Engineer: The target is the putative N-acetyltransferase YsnE from Rhodobacterales: MIQDCFTIDAITGPDTAVDLVLSRHFADMRAGSPEESCHVMTSQGLRNSGALLYALRDHSGEVCAVGALKPFKDGVELKSMHTVREKRGLGYGGAVLHSLLETAKFQGAKAAWLETGTQPGFAAARAMYFSAGFEECQPFGSYTADPLSTYMVLNLS

The starting design is an 87-residue minibinder: MARKIKLTKEQKKLLKAAYRAAKKAAKEKGLDYKKMKRALRESYRVEFKGFPGLILLLPSGHIVYIAPKATEEQIVDLLKNALRRAQ

Co-folded model of the target and the binder:
């Protein structure tokens, strides 16, 4: 499945290729969710909110997937998880997920939280999170119950 | 830490290839081989299911994945990009 080398690195400044991938993610969420239930941020918005975006690049440097970590309680929240449509089915989403979880553990995080959609278009993402050991939980932080959202947590301890 | 996990024969082979590629990249790009060697030595080895190659967590928090059949050219490109971005 994963047959290519990759890196995952933090995006700490302007990056046109990464911003294009984020815009695709935002467009996908609008097509599958009402706008007021969407918690997507732009690259700059993510950094301004205290989230750090990471990009997975293949050996040629092409951005294939993204995901962000935001400090939350004694752990992290995972945000903006997205695999480029043409790169899906190749394991990159799982690579980003597991790599971010290891990064979080290395930084001392005790748990990881996330919000994702309940619509059919998010079924693959939900399956990936369940397979990694995430379990459903109550809304966290400033989130409230929303029929278009499910909330999940993974203990990293 | 992840470095407590013993490397398989294949993973040791990939690690040796990474050191060779680091030396080559330093010569070709003028990068300090000692800096790259130290980064590789101080990295943590991590495991994920479905990733049979070598996964390195650098002290900077960045991930490098070297696939089982990676060529030296791919490893050189990978290391050059990762080290440039880790600065």
């Amino acid at each position: 499945m994963i047959q290519d080398c990759f890196t995952i690195d933090a995006i700490t400044g302007p990056d046109t290729a990464v911003d294009l991938v984020l815009s695709r993610h935002f467009a996908d969420m609008r097509a599958g969710s009402p706008e007021e239930s969407c918690h997507v941020m732009t690259s700059q918005g993510l950094r301004n909110s205290g989230a750090l975006l990471y990009a997975l690049r293949d050996h040629s440097g092409e951005v294939c997937a993204v995901g962000a970590l935001k400090p939350f309680k004694d752990g992290v929240e995972l945000k903006s998880m997205h695999t480029v449509r043409e790169k899906r089915g190749l394991g990159y989403g799982g690579a980003v997920l597991h790599s971010l979880l290891e990064t979080a553990k290395f930084q001392g995080a005790k748990a990881a939280w996330l919000e994702t959609g309940t619509q059919p278009g998010f079924a693959a993402a939900r399956a990936m999170y369940f397979s990694a050991g995430f379990e459903e939980c109550q809304p966290f932080g400033s989130y409230t119950a929303d029929p278009l959202s499910t909330y999940m947590v993974l203990n990293l301890s | 830490m992840a470095r407590k996990i013993k490397l398989t024969k294949e993973q040791k082979k990939l690690l040796k290839a990474a050191y060779r590629a680091a030396k080559k990249a330093a010569k070709e790009k003028g990068l300090d081989y000692k800096k790259m060697k130290r980064a590789l030595r101080e990295s943590y080895r991590v495991e994920f299911k479905g990733f049979p190659g070598l996964i390195l967590l650098l002290p900077s928090g960045h991930i490098v994945y070297i696939a089982p059949k990676a060529t030296e050219e791919q490893i050189v490109d990978l290391l050059k990009n990762a080290l440039r971005r880790a600065q």

How does it sit?

Analyst: All structures here are predicted, and the binding outcomes are computed from them rather than measured. The binder's second strand pairs with a target strand, its Ile63 and Tyr65 making backbone hydrogen bonds to target Ile8 and Phe6. Binder loop residues Tyr44, Val46, Phe48 and Phe51 line a target helix from Ala95 to Phe106. The binder's third helix covers the target strand and reaches target Arg57 and His59.

Engineer: Would you expect F48R/H62N to destabilise the complex?

Analyst: No, predicted stability stays about the same. Binder Arg48 gives up target Ser99 but forms a salt bridge with Glu102, near the like-charged Lys105. On the second strand, Asn62 keeps target Asp9 and hydrogen-bonds to Ala10's backbone. Gains and costs may cancel, and the start remains the incumbent.

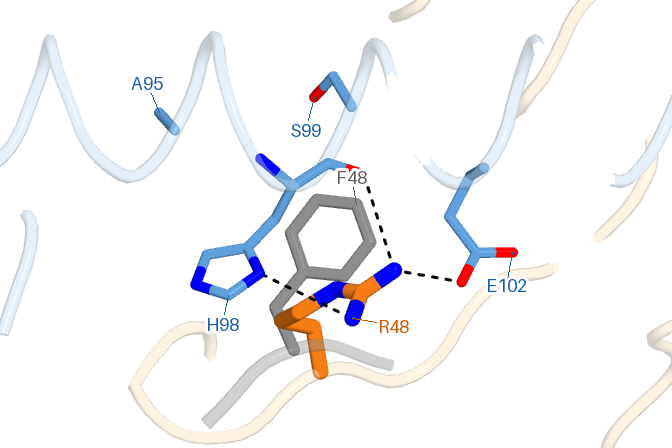
F48R with target Ala95, His98, Ser99 and Glu102, showing the old side chain in gray, the new in orange and the target in blue. The close-ups each come from a single predicted structure, whose polar contacts are dashed; the text counts only contacts that most of the models share.

Engineer: I'm worried I66W/A70L might wreck binding. Should I be?

Analyst: Yes, binding is predicted to be far worse. Strand position 66 only grazes the target either way, while loop residue Leu70 fits closer against target Cys5. The third helix loses contact with target His59 and Phe6, so the added bulk may displace it.

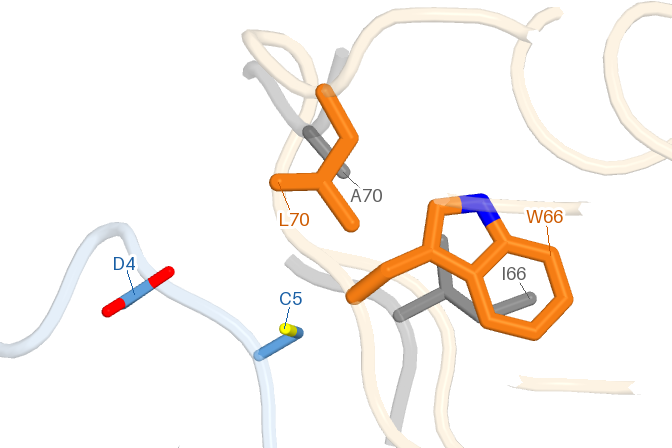
I66W/A70L beside target Asp4 and Cys5.

Engineer: Tell me whether Y65K gains or loses affinity.

Analyst: It loses a great deal of predicted affinity. Binder Tyr65 rests against target Ile2 and Phe6, whereas the lysine cannot be placed reliably. A charge may be unwelcome beside those hydrophobic residues.

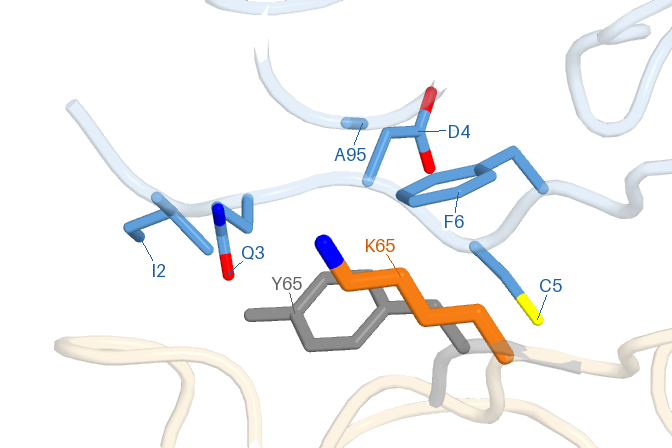
Y65K with target Ile2 through Phe6, and Ala95.

Engineer: Rank I63F against the incumbent: which binds more strongly?

Analyst: The variant is predicted to, and becomes the incumbent. Binder Phe63 keeps the strand pairing and the contacts with target Ile8 and Ser99, and also reaches Glu102. The larger side chain probably spans the target's strand and helix better.

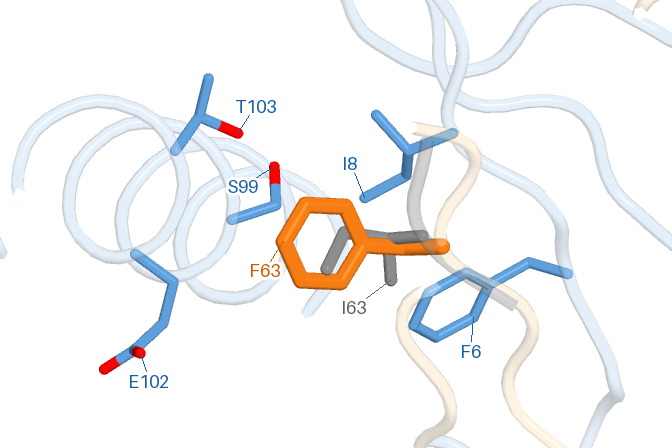
I63F among target Ile8, Ser99 and Glu102.

Engineer: Would Y65F make a stronger or weaker candidate?

Analyst: Neither; it is modelled as equivalent, so Tyr65 stays. The ring shifts from target Ile2 to Gln3 while holding Phe6, suggesting the hydroxyl is dispensable.

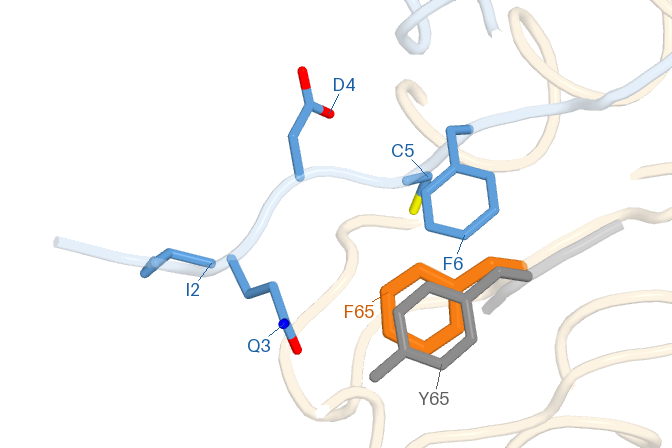
Y65F alongside target Ile2 through Phe6.

Engineer: Is L78T/L83F likely to destabilise the complex?

Analyst: No, it is predicted to stabilise it, and both third-helix mutations carry forward. The smaller Thr78 keeps target Cys5 and Phe6 but releases Thr7, while position 83 has no consistent contact before or after. Binder Asp77 now meets target His59, and binder Asn81 bonds to target Asp58's backbone. The helix may seat better, though neither mutation can be credited alone.

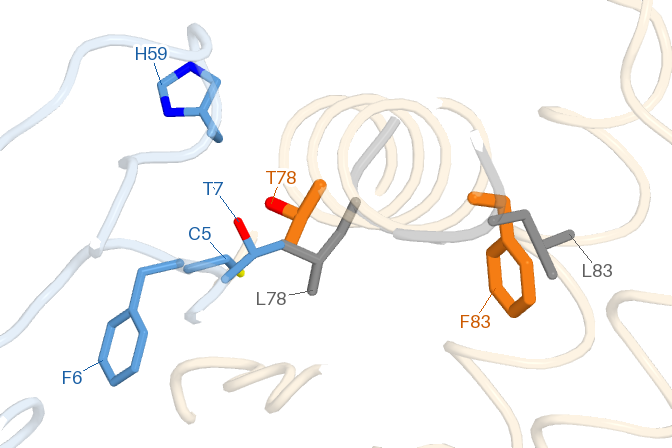
L78T/L83F with target Cys5, Phe6, Thr7 and His59.

Engineer: Should I worry that V46M/N81Y will ruin binding?

Analyst: No, predicted binding holds level. Loop residue Met46 touches target Glu102 as valine does. On the third helix, Tyr81 trades hydrogen bonds to the backbone of target Asp58 and His59 for one to Arg57, plus packing against Thr7 and Arg57. The incumbent stands.

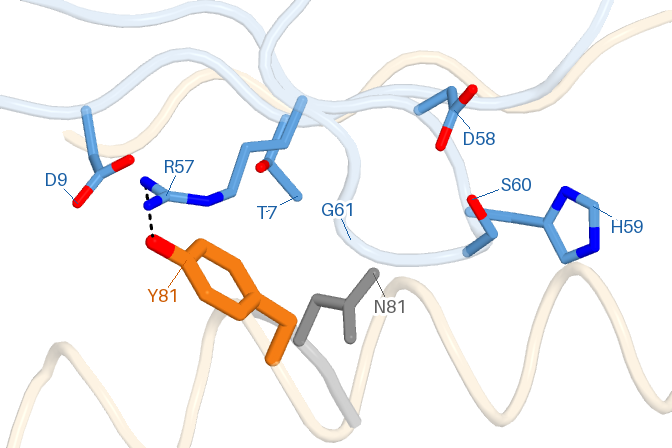
N81Y near target Thr7, Arg57, Asp58 and His59.

Engineer: Does A2M gain or lose affinity?

Analyst: Neither; computed affinity is essentially unchanged. In the binder's N-terminal loop, Met2 touches target Glu102 as well as Phe106, but binder Tyr44 and Leu57 leave that Phe106, perhaps offsetting the gain.

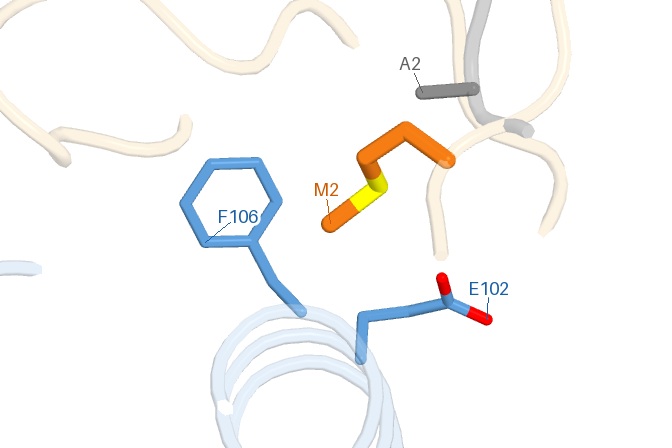
A2M beside target Glu102 and Phe106.

Engineer: Which binds more strongly, Y65F/Q74R or the incumbent?

Analyst: They look equivalent in the predictions. Binder Phe65 again holds target Phe6. Third-helix Arg74 adds a salt bridge to target Asp4 and a hydrogen bond to His59, which glutamine only touches. Such polar bonds may just repay the cost of shedding water.

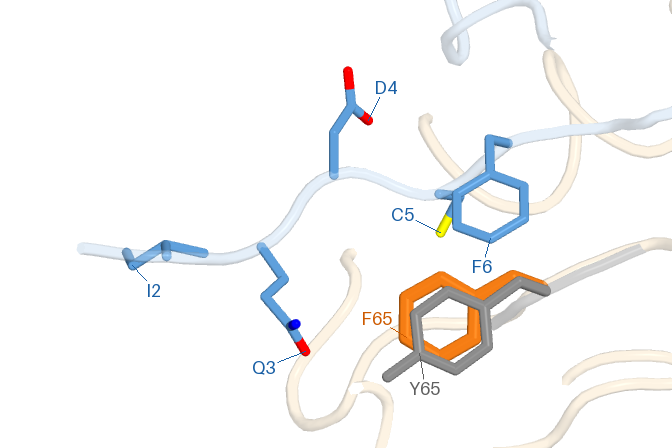
Y65F with target Gln3, Asp4 and Phe6.

Engineer: Is V46M alone a stronger or weaker candidate?

Analyst: Neither, by prediction. Both side chains lie against target Glu102, so methionine's extra length finds no new partner.

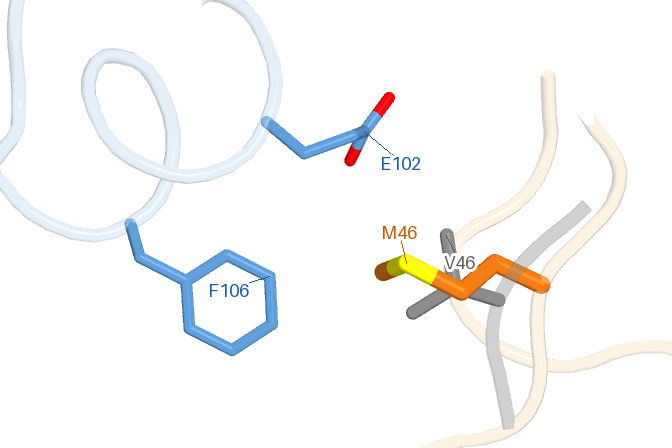
V46M near target Glu102 and Phe106.

Engineer: Would you expect A82R to destabilise the complex?

Analyst: No, modelled stability is about the same. Third-helix Ala82 only brushes target Thr7, whereas arginine forms a salt bridge with target Asp9. Binder His62 gains hydrogen bonds too, but binder Tyr44 loses target Phe106. Ala82 stays.

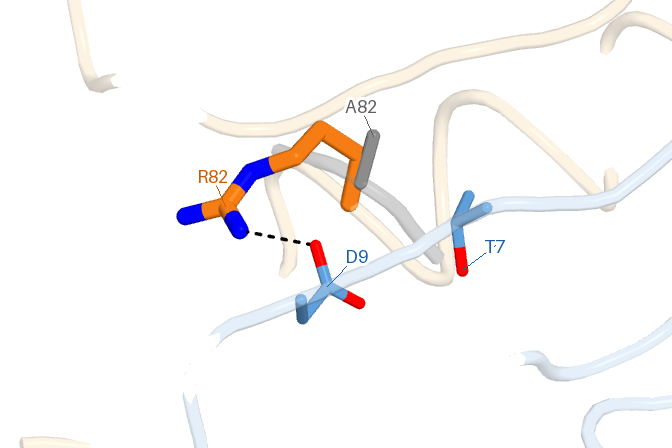
A82R beside target Thr7 and Asp9.

Engineer: I'm concerned A2L/Y65G could wreck binding. Will it?

Analyst: No, it is predicted to leave binding much as it is. Binder Leu2 loses target Phe106. Gly65 gives up the ring's packing yet keeps the backbone bond to target Phe6, which binder Phe48 now touches. That suggests lysine's trouble at 65 comes from what it adds more than from the missing ring.

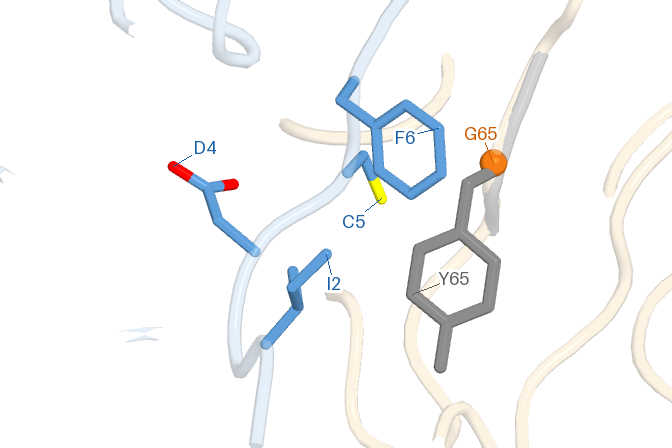
Y65G with target Ile2, Asp4, Cys5 and Phe6.

Engineer: Tell me whether F63R gains or loses affinity.

Analyst: Neither; expected affinity is similar, and Phe63 stays. Binder Arg63 keeps the backbone bond to target Ile8 and exchanges packing against Ile8 and Glu102 for hydrogen bonds to Thr103 and Ser99's backbone. Reaching the helix may matter more than being aromatic.

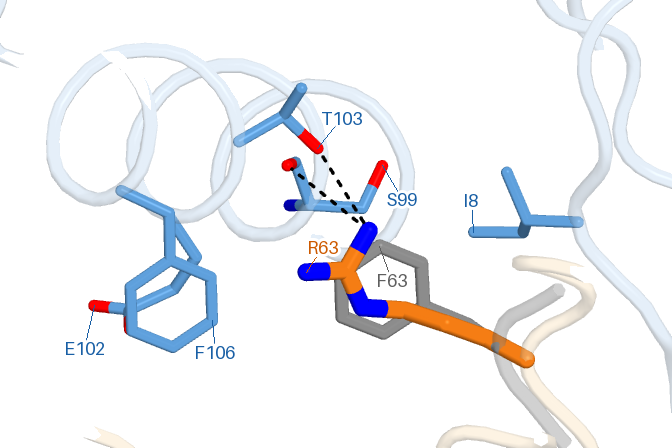
F63R among target Ile8, Ser99, Glu102 and Thr103.

Engineer: How does K49P/H62Q rank against the incumbent?

Analyst: It is predicted to bind more strongly and takes over. Loop residue Pro49 rests on target His98, where lysine has no lasting contact, and strand residue Gln62 adds a hydrogen bond to target Asp9. Binder Gly50, Phe51 and Tyr65 also engage target Gln3. Proline may stiffen the loop usefully, but the two mutations' effects aren't separated.

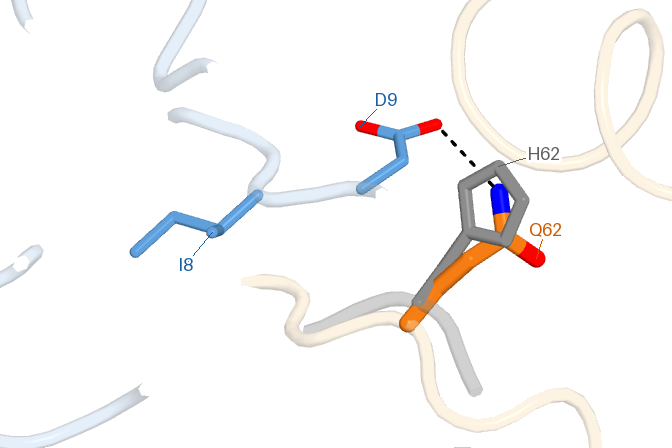
H62Q beside target Ile8 and Asp9.

Engineer: Would F51L be a stronger or weaker candidate?

Analyst: Neither; the designs are modelled as comparable. Binder Leu51 keeps target Phe6 and picks up Ile2, dropping Gln3, Gly91 and Ala95. A smaller hydrophobic residue apparently suffices in this loop, though Phe51 stays.

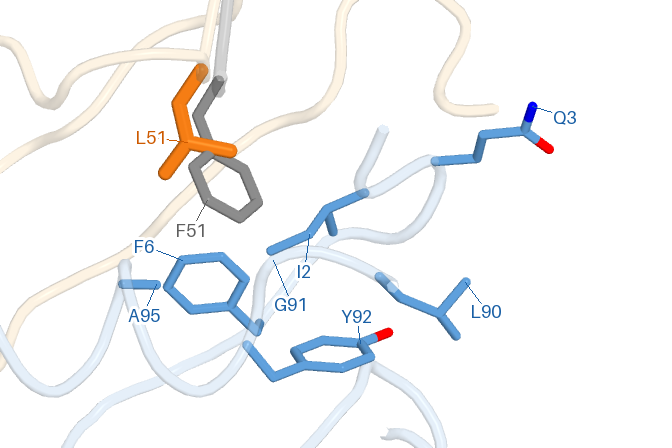
F51L among target Ile2, Gln3, Phe6, Gly91 and Ala95.

Engineer: Would R3K destabilise the complex?

Analyst: No, computed stability hardly moves. Arg3, in the binder's N-terminal loop, forms a salt bridge with target Glu102, while lysine has no steady partner. That bridge seems to contribute little.

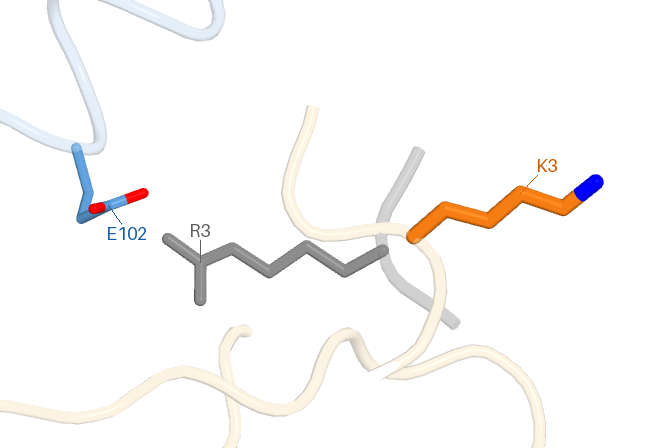
R3K with target Glu102.

Engineer: Should I fear for binding with V64Y/Y65L?

Analyst: Yes, it is predicted to worsen. Strand position 64 only skims target Phe6 either way. Binder Leu65 keeps target Phe6 and gains Ile8 but loses Gln3, as do binder Gly50 and Phe51. Since glycine is tolerated at 65 in an earlier design, ring loss alone is a doubtful explanation, and either mutation could be responsible.

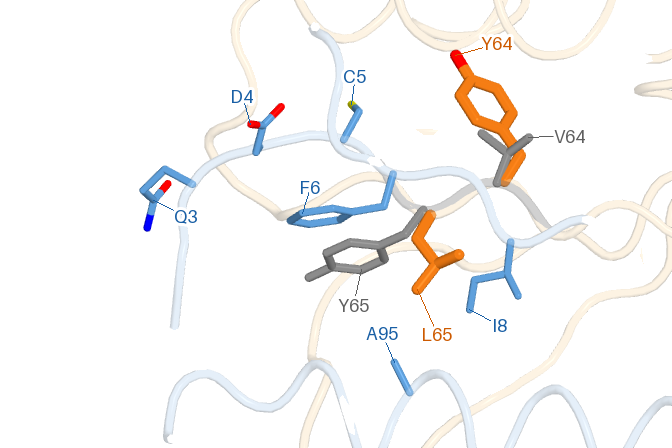
V64Y/Y65L with target Gln3, Phe6 and Ile8.

Engineer: Which design comes out best overall?

Analyst: The one carrying K49P/H62Q/I63F/L78T/L83F, predicted to bind far better than the start, with a confidently modelled interface: MARKIKLTKEQKKLLKAAYRAAKKAAKEKGLDYKKMKRALRESYRVEFPGFPGLILLLPSGQFVYIAPKATEEQIVDTLKNAFRRAQ

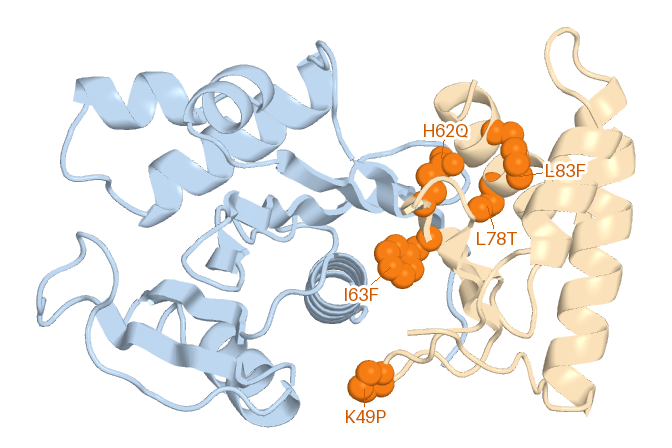
The final complex, with the target pale blue, the binder pale orange and side chains that differ from the start as orange spheres.

Engineer: So what does this target want from a binder?

Analyst: The predictions favor a strand whose positions 63 and 65 pair with the backbone of target Ile8 and Phe6. Position 63 does best with a side chain that reaches well onto the target helix, phenylalanine or arginine. Position 65 accepts tyrosine, phenylalanine or, in one pairing, glycine. Alongside, a largely hydrophobic binder loop from 44 to 51 covers that helix. The predictions also favor two binder pairs: Pro49 with Gln62, meeting target His98 and Asp9, and Thr78 with Phe83, the small threonine lying over target Cys5 and Phe6.

They disfavor lysine at 65, the bulky I66W/A70L pair and V64Y/Y65L, all on or near the pairing strand. Designs adding salt bridges to target Asp4, Asp9 or Glu102 show no predicted gain.